# Fitting a nanobody to a bacterial cupin

The site on this bacterial cupin domain-containing protein posed a mixed chemical problem. Its strands and loops placed hydrophobic side chains beside amides and backbone groups, so a binder had to cover greasy surface without leaving buried polar atoms unpaired.

Target sequence: MSQLKWTELTGSNGIMYANVRGDLTGKAPYEAFVLFPAGRDNPTHHHTQSLPTVVVQGTFYAVIDGKRTEYPAGSFYDLPAGLVHESGCVAGMNCLLFQYQSGGFDLVTK

Starting nanobody (VHH): QVQLVESGGGLVQVGGSLRLSCVVSGSLFGVITLGWYRQAPGKRREMVADIILGDLITYAGSVKGRFTISRDNAKKTSYLQMNNVKPEDTGVYYCRLFRGRDYWGQGTQVTVSS

The two are predicted to dock like this:
Amino acid sequence: MSQLKWTELTGSNGIMYANVRGDLTGKAPYEAFVLFPAGRDNPTHHHTQSLPTVVVQGTFYAVIDGKRTEYPAGSFYDLPAGLVHESGCVAGMNCLLFQYQSGGFDLVTK
Amino acid sequence: QVQLVESGGGLVQVGGSLRLSCVVSGSLFGVITLGWYRQAPGKRREMVADIILGDLITYAGSVKGRFTISRDNAKKTSYLQMNNVKPEDTGVYYCRLFRGRDYWGQGTQVTVSS
Repeated sequence: MSQLKWTELTGSNGIMYANVRGDLTGKAPYEAFVLFPAGRDNPTHHHTQSLPTVVVQGTFYAVIDGKRTEYPAGSFYDLPAGLVHESGCVAGMNCLLFQYQSGGFDLVTK
Repeated sequence: QVQLVESGGGLVQVGGSLRLSCVVSGSLFGVITLGWYRQAPGKRREMVADIILGDLITYAGSVKGRFTISRDNAKKTSYLQMNNVKPEDTGVYYCRLFRGRDYWGQGTQVTVSS
């Protein structure tokens, strides 16, 4: 079995990722697991590319225009580029996500 | 069929140590998470420690530095070493296995006495 290399996402206070292909921090296509500690929230932000996401375990949430949607294990969602939202992992269980993009990951708070 | 059987719970003094064990019946192939959760009276079951995808270990903030999760694949056993226990560690401790769905043990009571 291939061993995954887990790295803390810089500045995230505990969010971890493991690249399956490519590098999430680079500019080329990537596929990665992302681990949110239980209860870990993101502030309001957007991404410069769409961010297709499979929720592998836990319940992840997003808030868009004041509407909260929860994504339990088995969910797929894809947030369009530029869409401002809040998000995070519902408390009680870690969230394991699988994400892939044609370019690198970012999170823009401004 | 996957079954999880916890053992090692009981009464422990504040500041003491206790080791919980969870024996898994069935295959460990394809397991995403092996973990320990706990439920205090009147509260929801919450994560204590997880081993994710075979090597990422995470802990609840309240137990970090005091508890250690480990596994022995040959024995199909997950362990939770609890050191320097505090009264707030009292509760029922559940072994968890996640592979497409959750599997839970019956729980083992841990009671921390002053």

All structures and binding outcomes here were computed, not measured. Numbering runs sequentially along each chain and follows no antibody scheme. Each candidate was built on, and compared with, the best design so far, which I call the baseline.

## The CDR loops across the target's strands

The first candidate was I32L/D55R/F98M. Binder I32 in CDR1 lay against target V56, D55 in CDR2 grazed target Q3, L4 and W6, and F98 in CDR3 covered target V56 and Q57. According to the structural model, the combination greatly decreased binding. The nanobody could no longer be placed reliably on the target, so there were no new contacts to interpret and no way to blame one substitution.

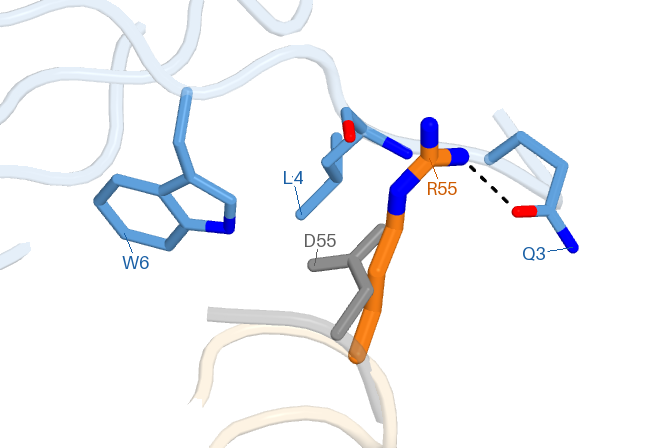
D55R beside target Q3, L4 and W6, with the old side chain in gray, the new one in orange and target residues in blue. The close-ups each come from a single predicted structure, whose polar contacts are dashed; only those that persist from model to model count as bonds in the text.

L56F enlarged a CDR2 leucine that sat against target W6, M16 and L35. If I had to sum up the prediction in a word, it would be worse. Phenylalanine reached the same partners, but binder D50 and T58 lost their hydrogen bonds to target N94. The rigid ring may have nudged the neighboring part of the binder out of alignment.

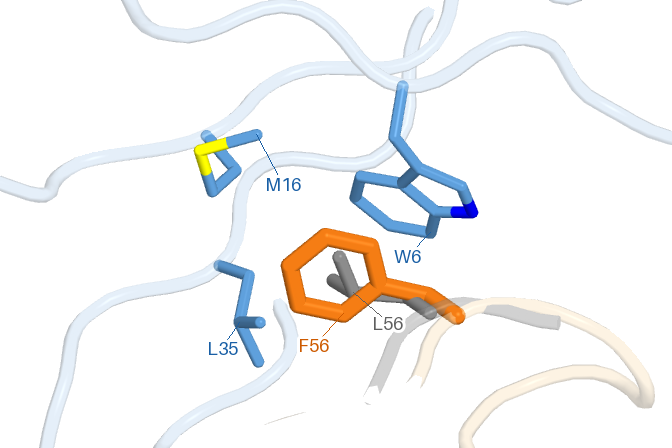
L56F with target W6, M16 and L35.

R96T shortened the CDR3 arginine that hydrogen-bonded to target Q57 and leaned on target M93. Bearing this substitution, the nanobody was predicted to bind far less strongly, and no dependable complex emerged. Arginine offers a long hydrocarbon stem for packing and a tip that donates hydrogen bonds. Threonine probably lacked the reach for either job.

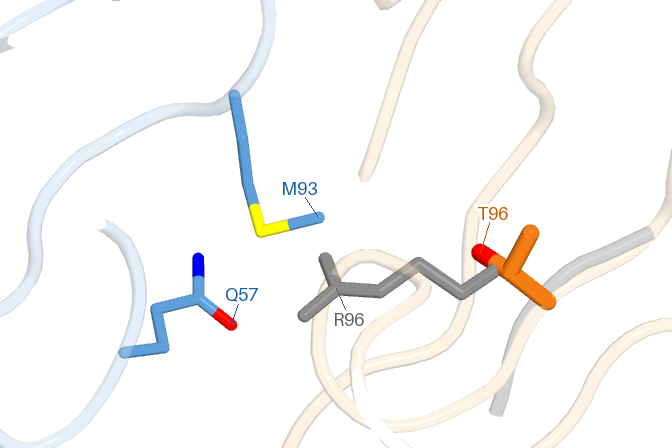
R96T overlaid on the baseline pose, with target Q57 and M93.

I32Y/D55Y/L56M changed the binder's contact with target V56, its light touch on Q3, L4 and W6, and its packing against W6, M16 and L35, respectively. My note on this prediction: seemed to hurt binding badly. The model found no convincing arrangement of the two proteins. Crowding by the tyrosines was plausible, but their effects could not be separated from the methionine's.

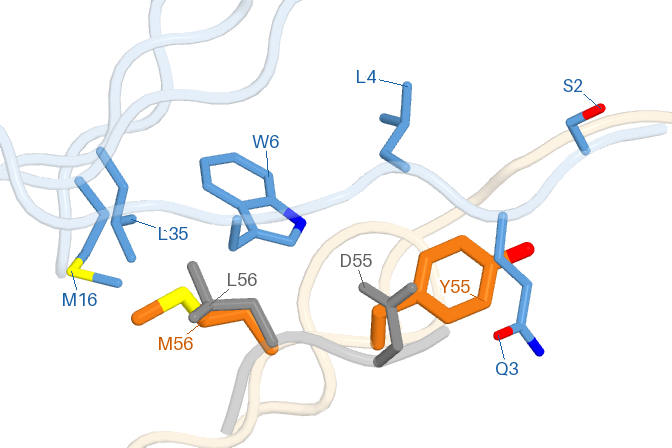
L56M and D55Y near target Q3, L4, W6, M16 and L35.

D50H/L53F/T58D fell entirely within CDR2. Binder D50 and T58 hydrogen-bonded to target N94, while L53 nestled among target L4, W6, F33 and L96. The model indicated a steep drop in binding and left the binder's position uncertain. Polar pairing and hydrophobic fit had been altered together, and either could have been responsible.

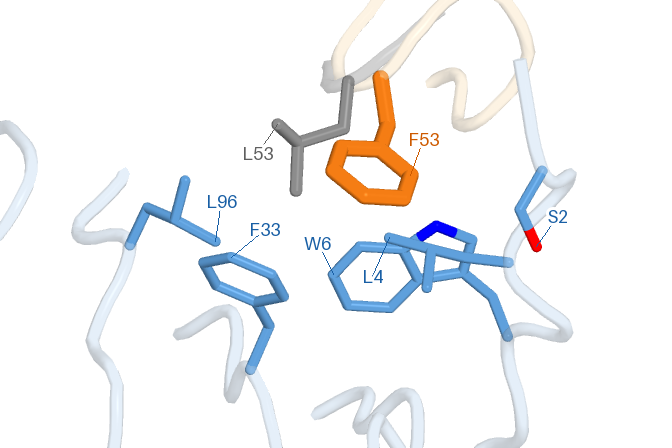
L53F superimposed on the baseline pose, among target L4, W6, F33 and L96.

## The target's N-terminal segment and the area around Q57

T33S/D55N/F98Y made a small chemical change in each CDR. Binder T33 hydrogen-bonded to target Q57, D55 only brushed target Q3, L4 and W6, and F98 rested on target V56 and Q57. In a word, the prediction was better, and all three substitutions entered the baseline.

S33 kept the bond to Q57. N55 settled against Q3 and hydrogen-bonded to W6 and the backbone of L4. Y98 retained the ring's packing and added a hydrogen bond to the backbone of V56, although binder D50 lost its bond to target N94. Asparagine's amide and tyrosine's hydroxyl can donate hydrogen bonds where the old side chains could not, with little change in shape. That likely helped, but none of the three was tested alone.

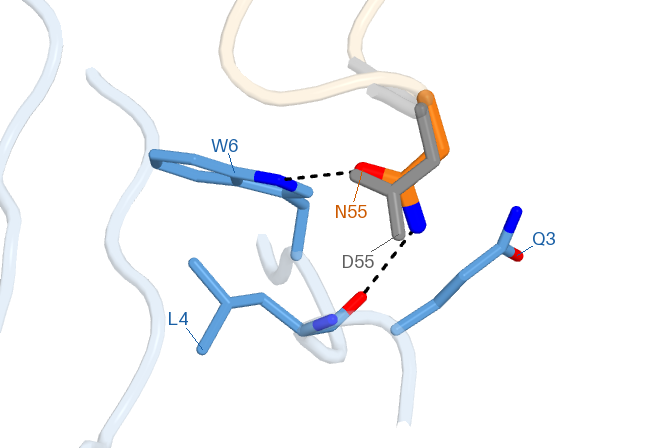
D55N with target Q3, L4 and W6.

N55M replaced the new asparagine, which touched target Q3 and bonded to L4 and W6. With methionine there, the nanobody was expected to bind much more weakly, and it had no trustworthy bound position. Methionine is longer and has no side-chain donor, so I inferred that this spot favored a compact polar group.

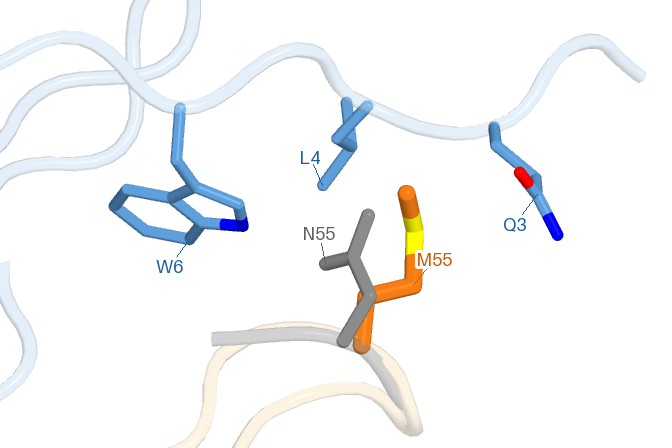
N55M alongside target Q3, L4 and W6.

In S33Q/D50L/N55F, the outgoing serine bonded to target Q57, the aspartate now only skimmed target Q57 and N94, and the asparagine engaged target Q3, L4 and W6. The computed verdict: apparently very harmful to binding. No reliable geometry remained to inspect. Trading polar groups for hydrocarbon may have been costly, though the longer glutamine could also have interfered.

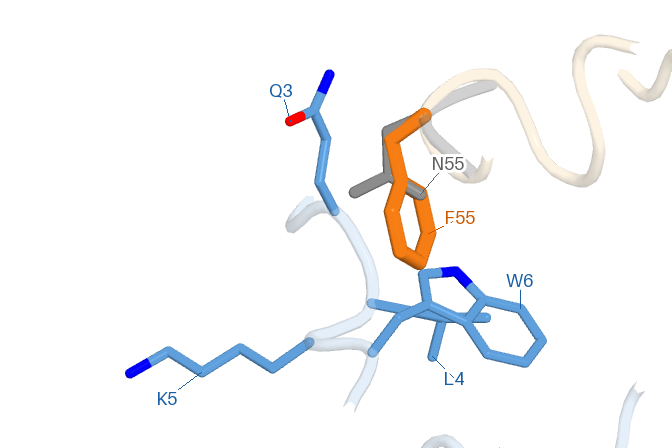
N55F placed on the baseline pose, near target Q3, L4, K5 and W6.

F29M/D50H/L53N involved binder F29 in CDR1, which had no consistent target partner, D50 at the edge of target Q57 and N94, and L53 among target L4, W6, F33 and L96. According to the model, binding fell sharply, with no credible docking. An amide seemed a poor match for the hydrophobic surroundings of position 53, but this candidate did not isolate that effect.

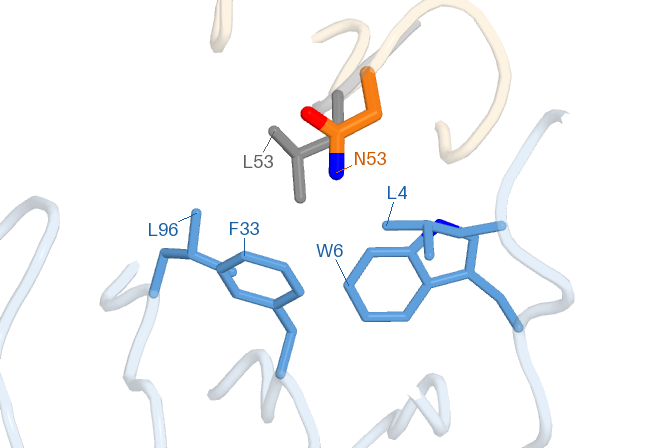
L53N overlaid on the baseline pose, with target L4, W6, F33 and L96.

## CDR3 and the target's hydrophobic patch

R101V swapped a CDR3 arginine that made no lasting contact with the target for a small, branched residue. Bearing R101V, the nanobody was predicted to bind more strongly, and the substitution joined the baseline. Valine made no lasting contact either, so the contacts did not explain the gain. An effect on loop shape or net charge was only a guess.

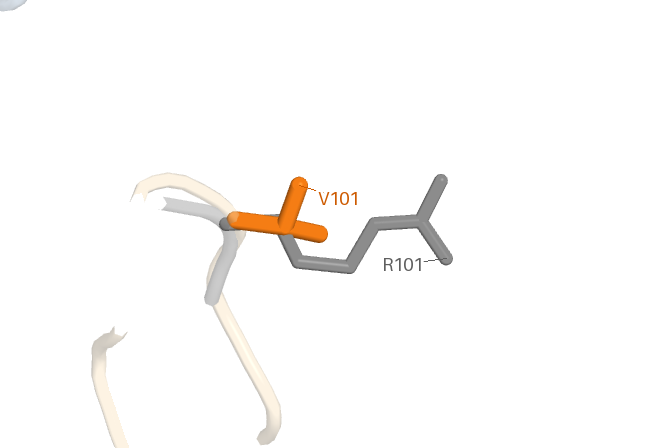
R101V, with no target residue close enough to be drawn.

I52F put an aromatic ring in place of the CDR2 isoleucine lying on target L35 and L96. My comment on the modelled result: seemed to hurt binding a great deal. Phenylalanine kept those partners and also reached target Q57 and N94. Its bulk may have crowded these polar side chains, a reminder that touching more of the target need not mean fitting it better.

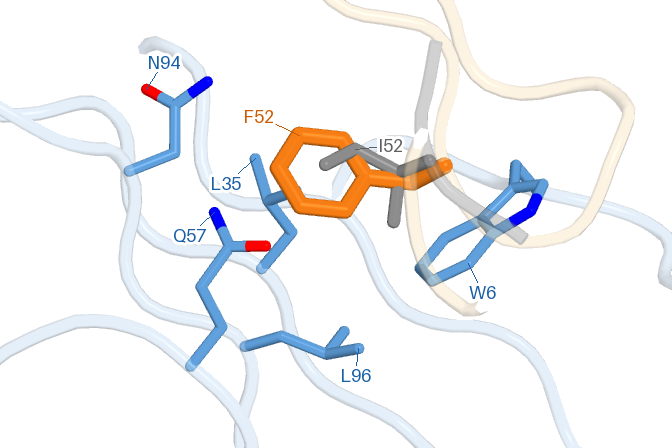
I52F among target W6, L35, Q57, N94 and L96.

S33L/L53F/Y98L replaced the serine bonded to target Q57, the leucine among target L4, W6, F33 and L96, and the tyrosine on target V56 and Q57. The structural model pointed to a large decrease in binding. L33 touched Q57 without a hydrogen bond, F53 held only target L4 and F33, and L98 scarcely reached V56 and Q57. Binder R96 also came away from target M93. The penalty probably reflected several of these losses.

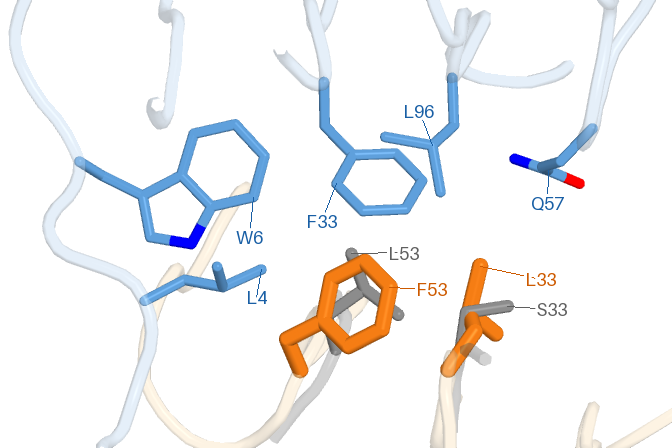
L53F and S33L with target L4, W6, F33, Q57 and L96.

## Target V56, Q57 and the loop around N94

I32P/N55I/Y98T altered binder I32 and Y98, both lying against target V56, along with N55, the partner of target Q3, L4 and W6. Summed up briefly, the prediction was far worse. The complex was too uncertain to read. Proline restricts the backbone, isoleucine lacks an amide and threonine lacks tyrosine's reach, so each was a reasonable suspect.

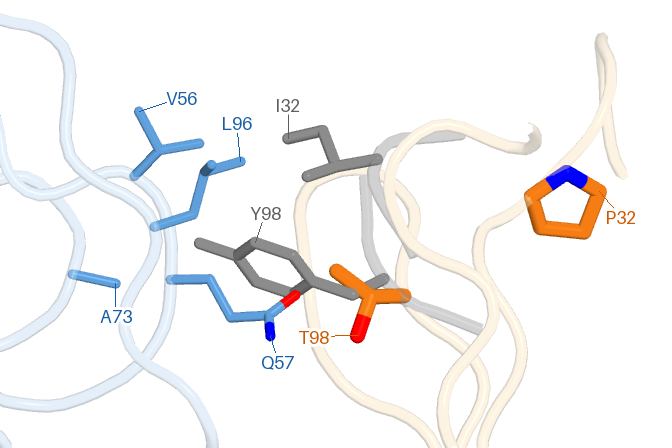
Y98T and I32P near target V56, Q57, A73 and L96.

D50N/I52W/R96W changed the aspartate bordering target Q57 and N94, the isoleucine on target L35 and L96, and the arginine spanning target Q57 and M93. Carrying these substitutions, the nanobody was expected to bind far less strongly, and the model could not settle on a placement. The tryptophans may have been too bulky, and their presence prevented any separate judgment of D50N.

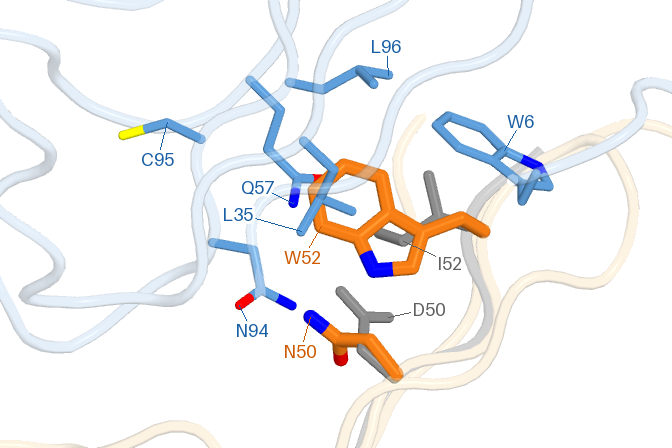
I52W and D50N laid over the baseline pose, with target W6, L35, Q57, N94 and L96.

T58V/R96E/Y98M replaced binder side chains that hydrogen-bonded to target N94, Q57 and the V56 backbone, respectively. My note here: predicted binding seemed to suffer severely. The nanobody shifted, leaving only glancing contacts from V58 to target L35 and N94, from E96 to Q57, and from M98 to V56, Q57 and A73. The lost hydrogen bonds had probably helped set its orientation.

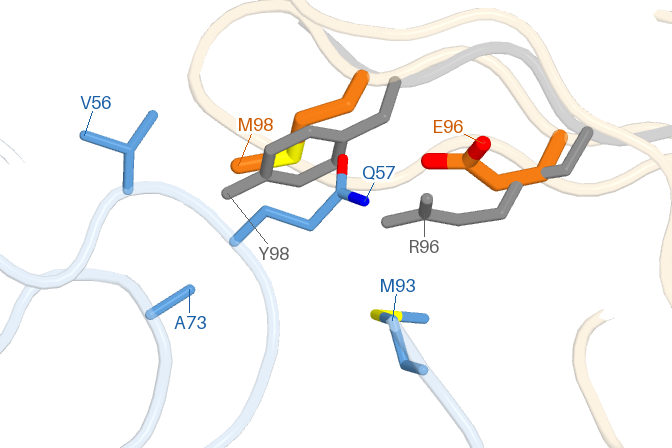
Y98M and R96E with target V56, Q57, A73 and M93.

D50L, this time alone, changed the binder aspartate that lightly touched target Q57 and N94. According to the model, it greatly decreased binding, and no well-defined complex remained. Such faint contacts did not account for so large an effect. Leucine may have sat poorly beside the target's amides, or aspartate may have supported the nanobody's own structure.

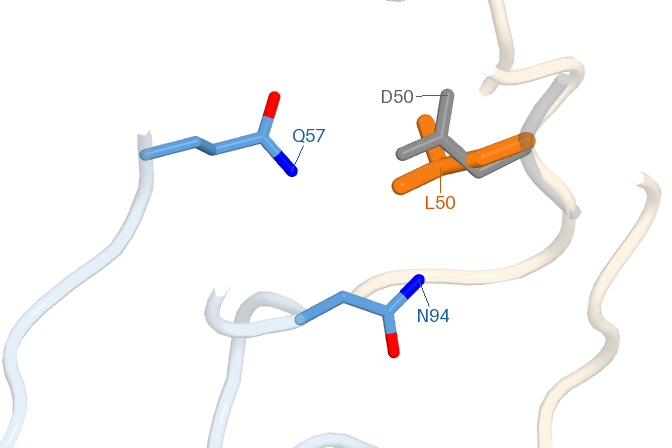
D50L superimposed on the baseline pose, beside target Q57 and N94.

## The surface at target W6, M16 and L35

L56V shortened the binder leucine that rested on target W6, M16 and L35. In short, the prediction was much worse. Valine still touched W6 and L35 but no longer reached M16. Since the larger phenylalanine had also fared worse, leucine probably offered a suitable length and shape as well as hydrophobicity.

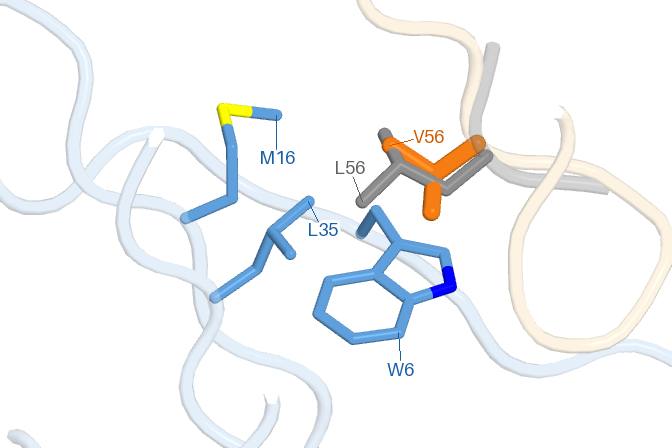
L56V with target W6, M16 and L35.

## The interface as a whole

The best design carried T33S/D55N/F98Y/R101V. Its predicted binding was far better than that of the starting nanobody, although confidence in the modelled interface was only moderate.

Final sequence: QVQLVESGGGLVQVGGSLRLSCVVSGSLFGVISLGWYRQAPGKRREMVADIILGNLITYAGSVKGRFTISRDNAKKTSYLQMNNVKPEDTGVYYCRLYRGVDYWGQGTQVTVSS

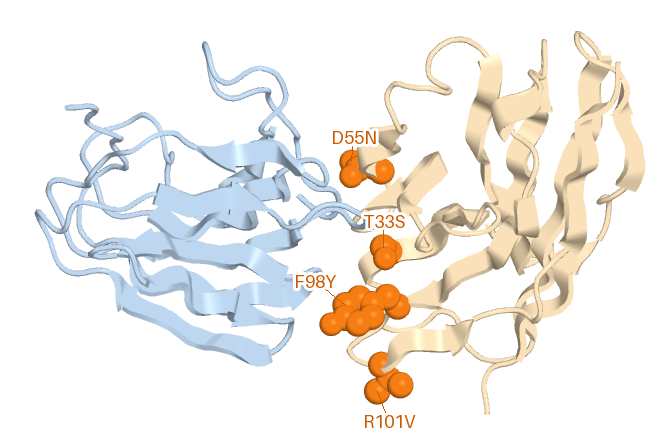
The final complex, with the target in pale blue, the binder in pale orange and the T33S/D55N/F98Y/R101V side chains as orange spheres.

The predictions favored medium-sized aliphatic side chains over the target's hydrophobic surface: binder I52 on L35 and L96, L53 among L4, W6, F33 and L96, L56 across W6, M16 and L35, and I32 on V56. Single substitutions supported this at positions 52 and 56, whereas 32 and 53 changed only in combinations. The framework, never varied, added Y37 against target M93, E46 against G92, and a main-chain hydrogen bond from M47 to G92.

Around that packing, the predictions favored hydrogen-bonding groups of suitable reach. These were a compact amide at binder 55 for target L4 and W6, a long arginine at 96 for Q57, an aromatic hydroxyl at 98 for the V56 backbone, and small hydroxyls at 33 and 58 for Q57 and N94. The evidence at 33, 58 and 98 came only from combinations. Aspartate was preferred to leucine at 50, and valine to arginine at 101, despite little or no steady contact. On these predictions, the clearest things to avoid were phenylalanine at 52 or 56, shorter side chains at 56 or 96, and hydrophobic replacements at 50 or 55.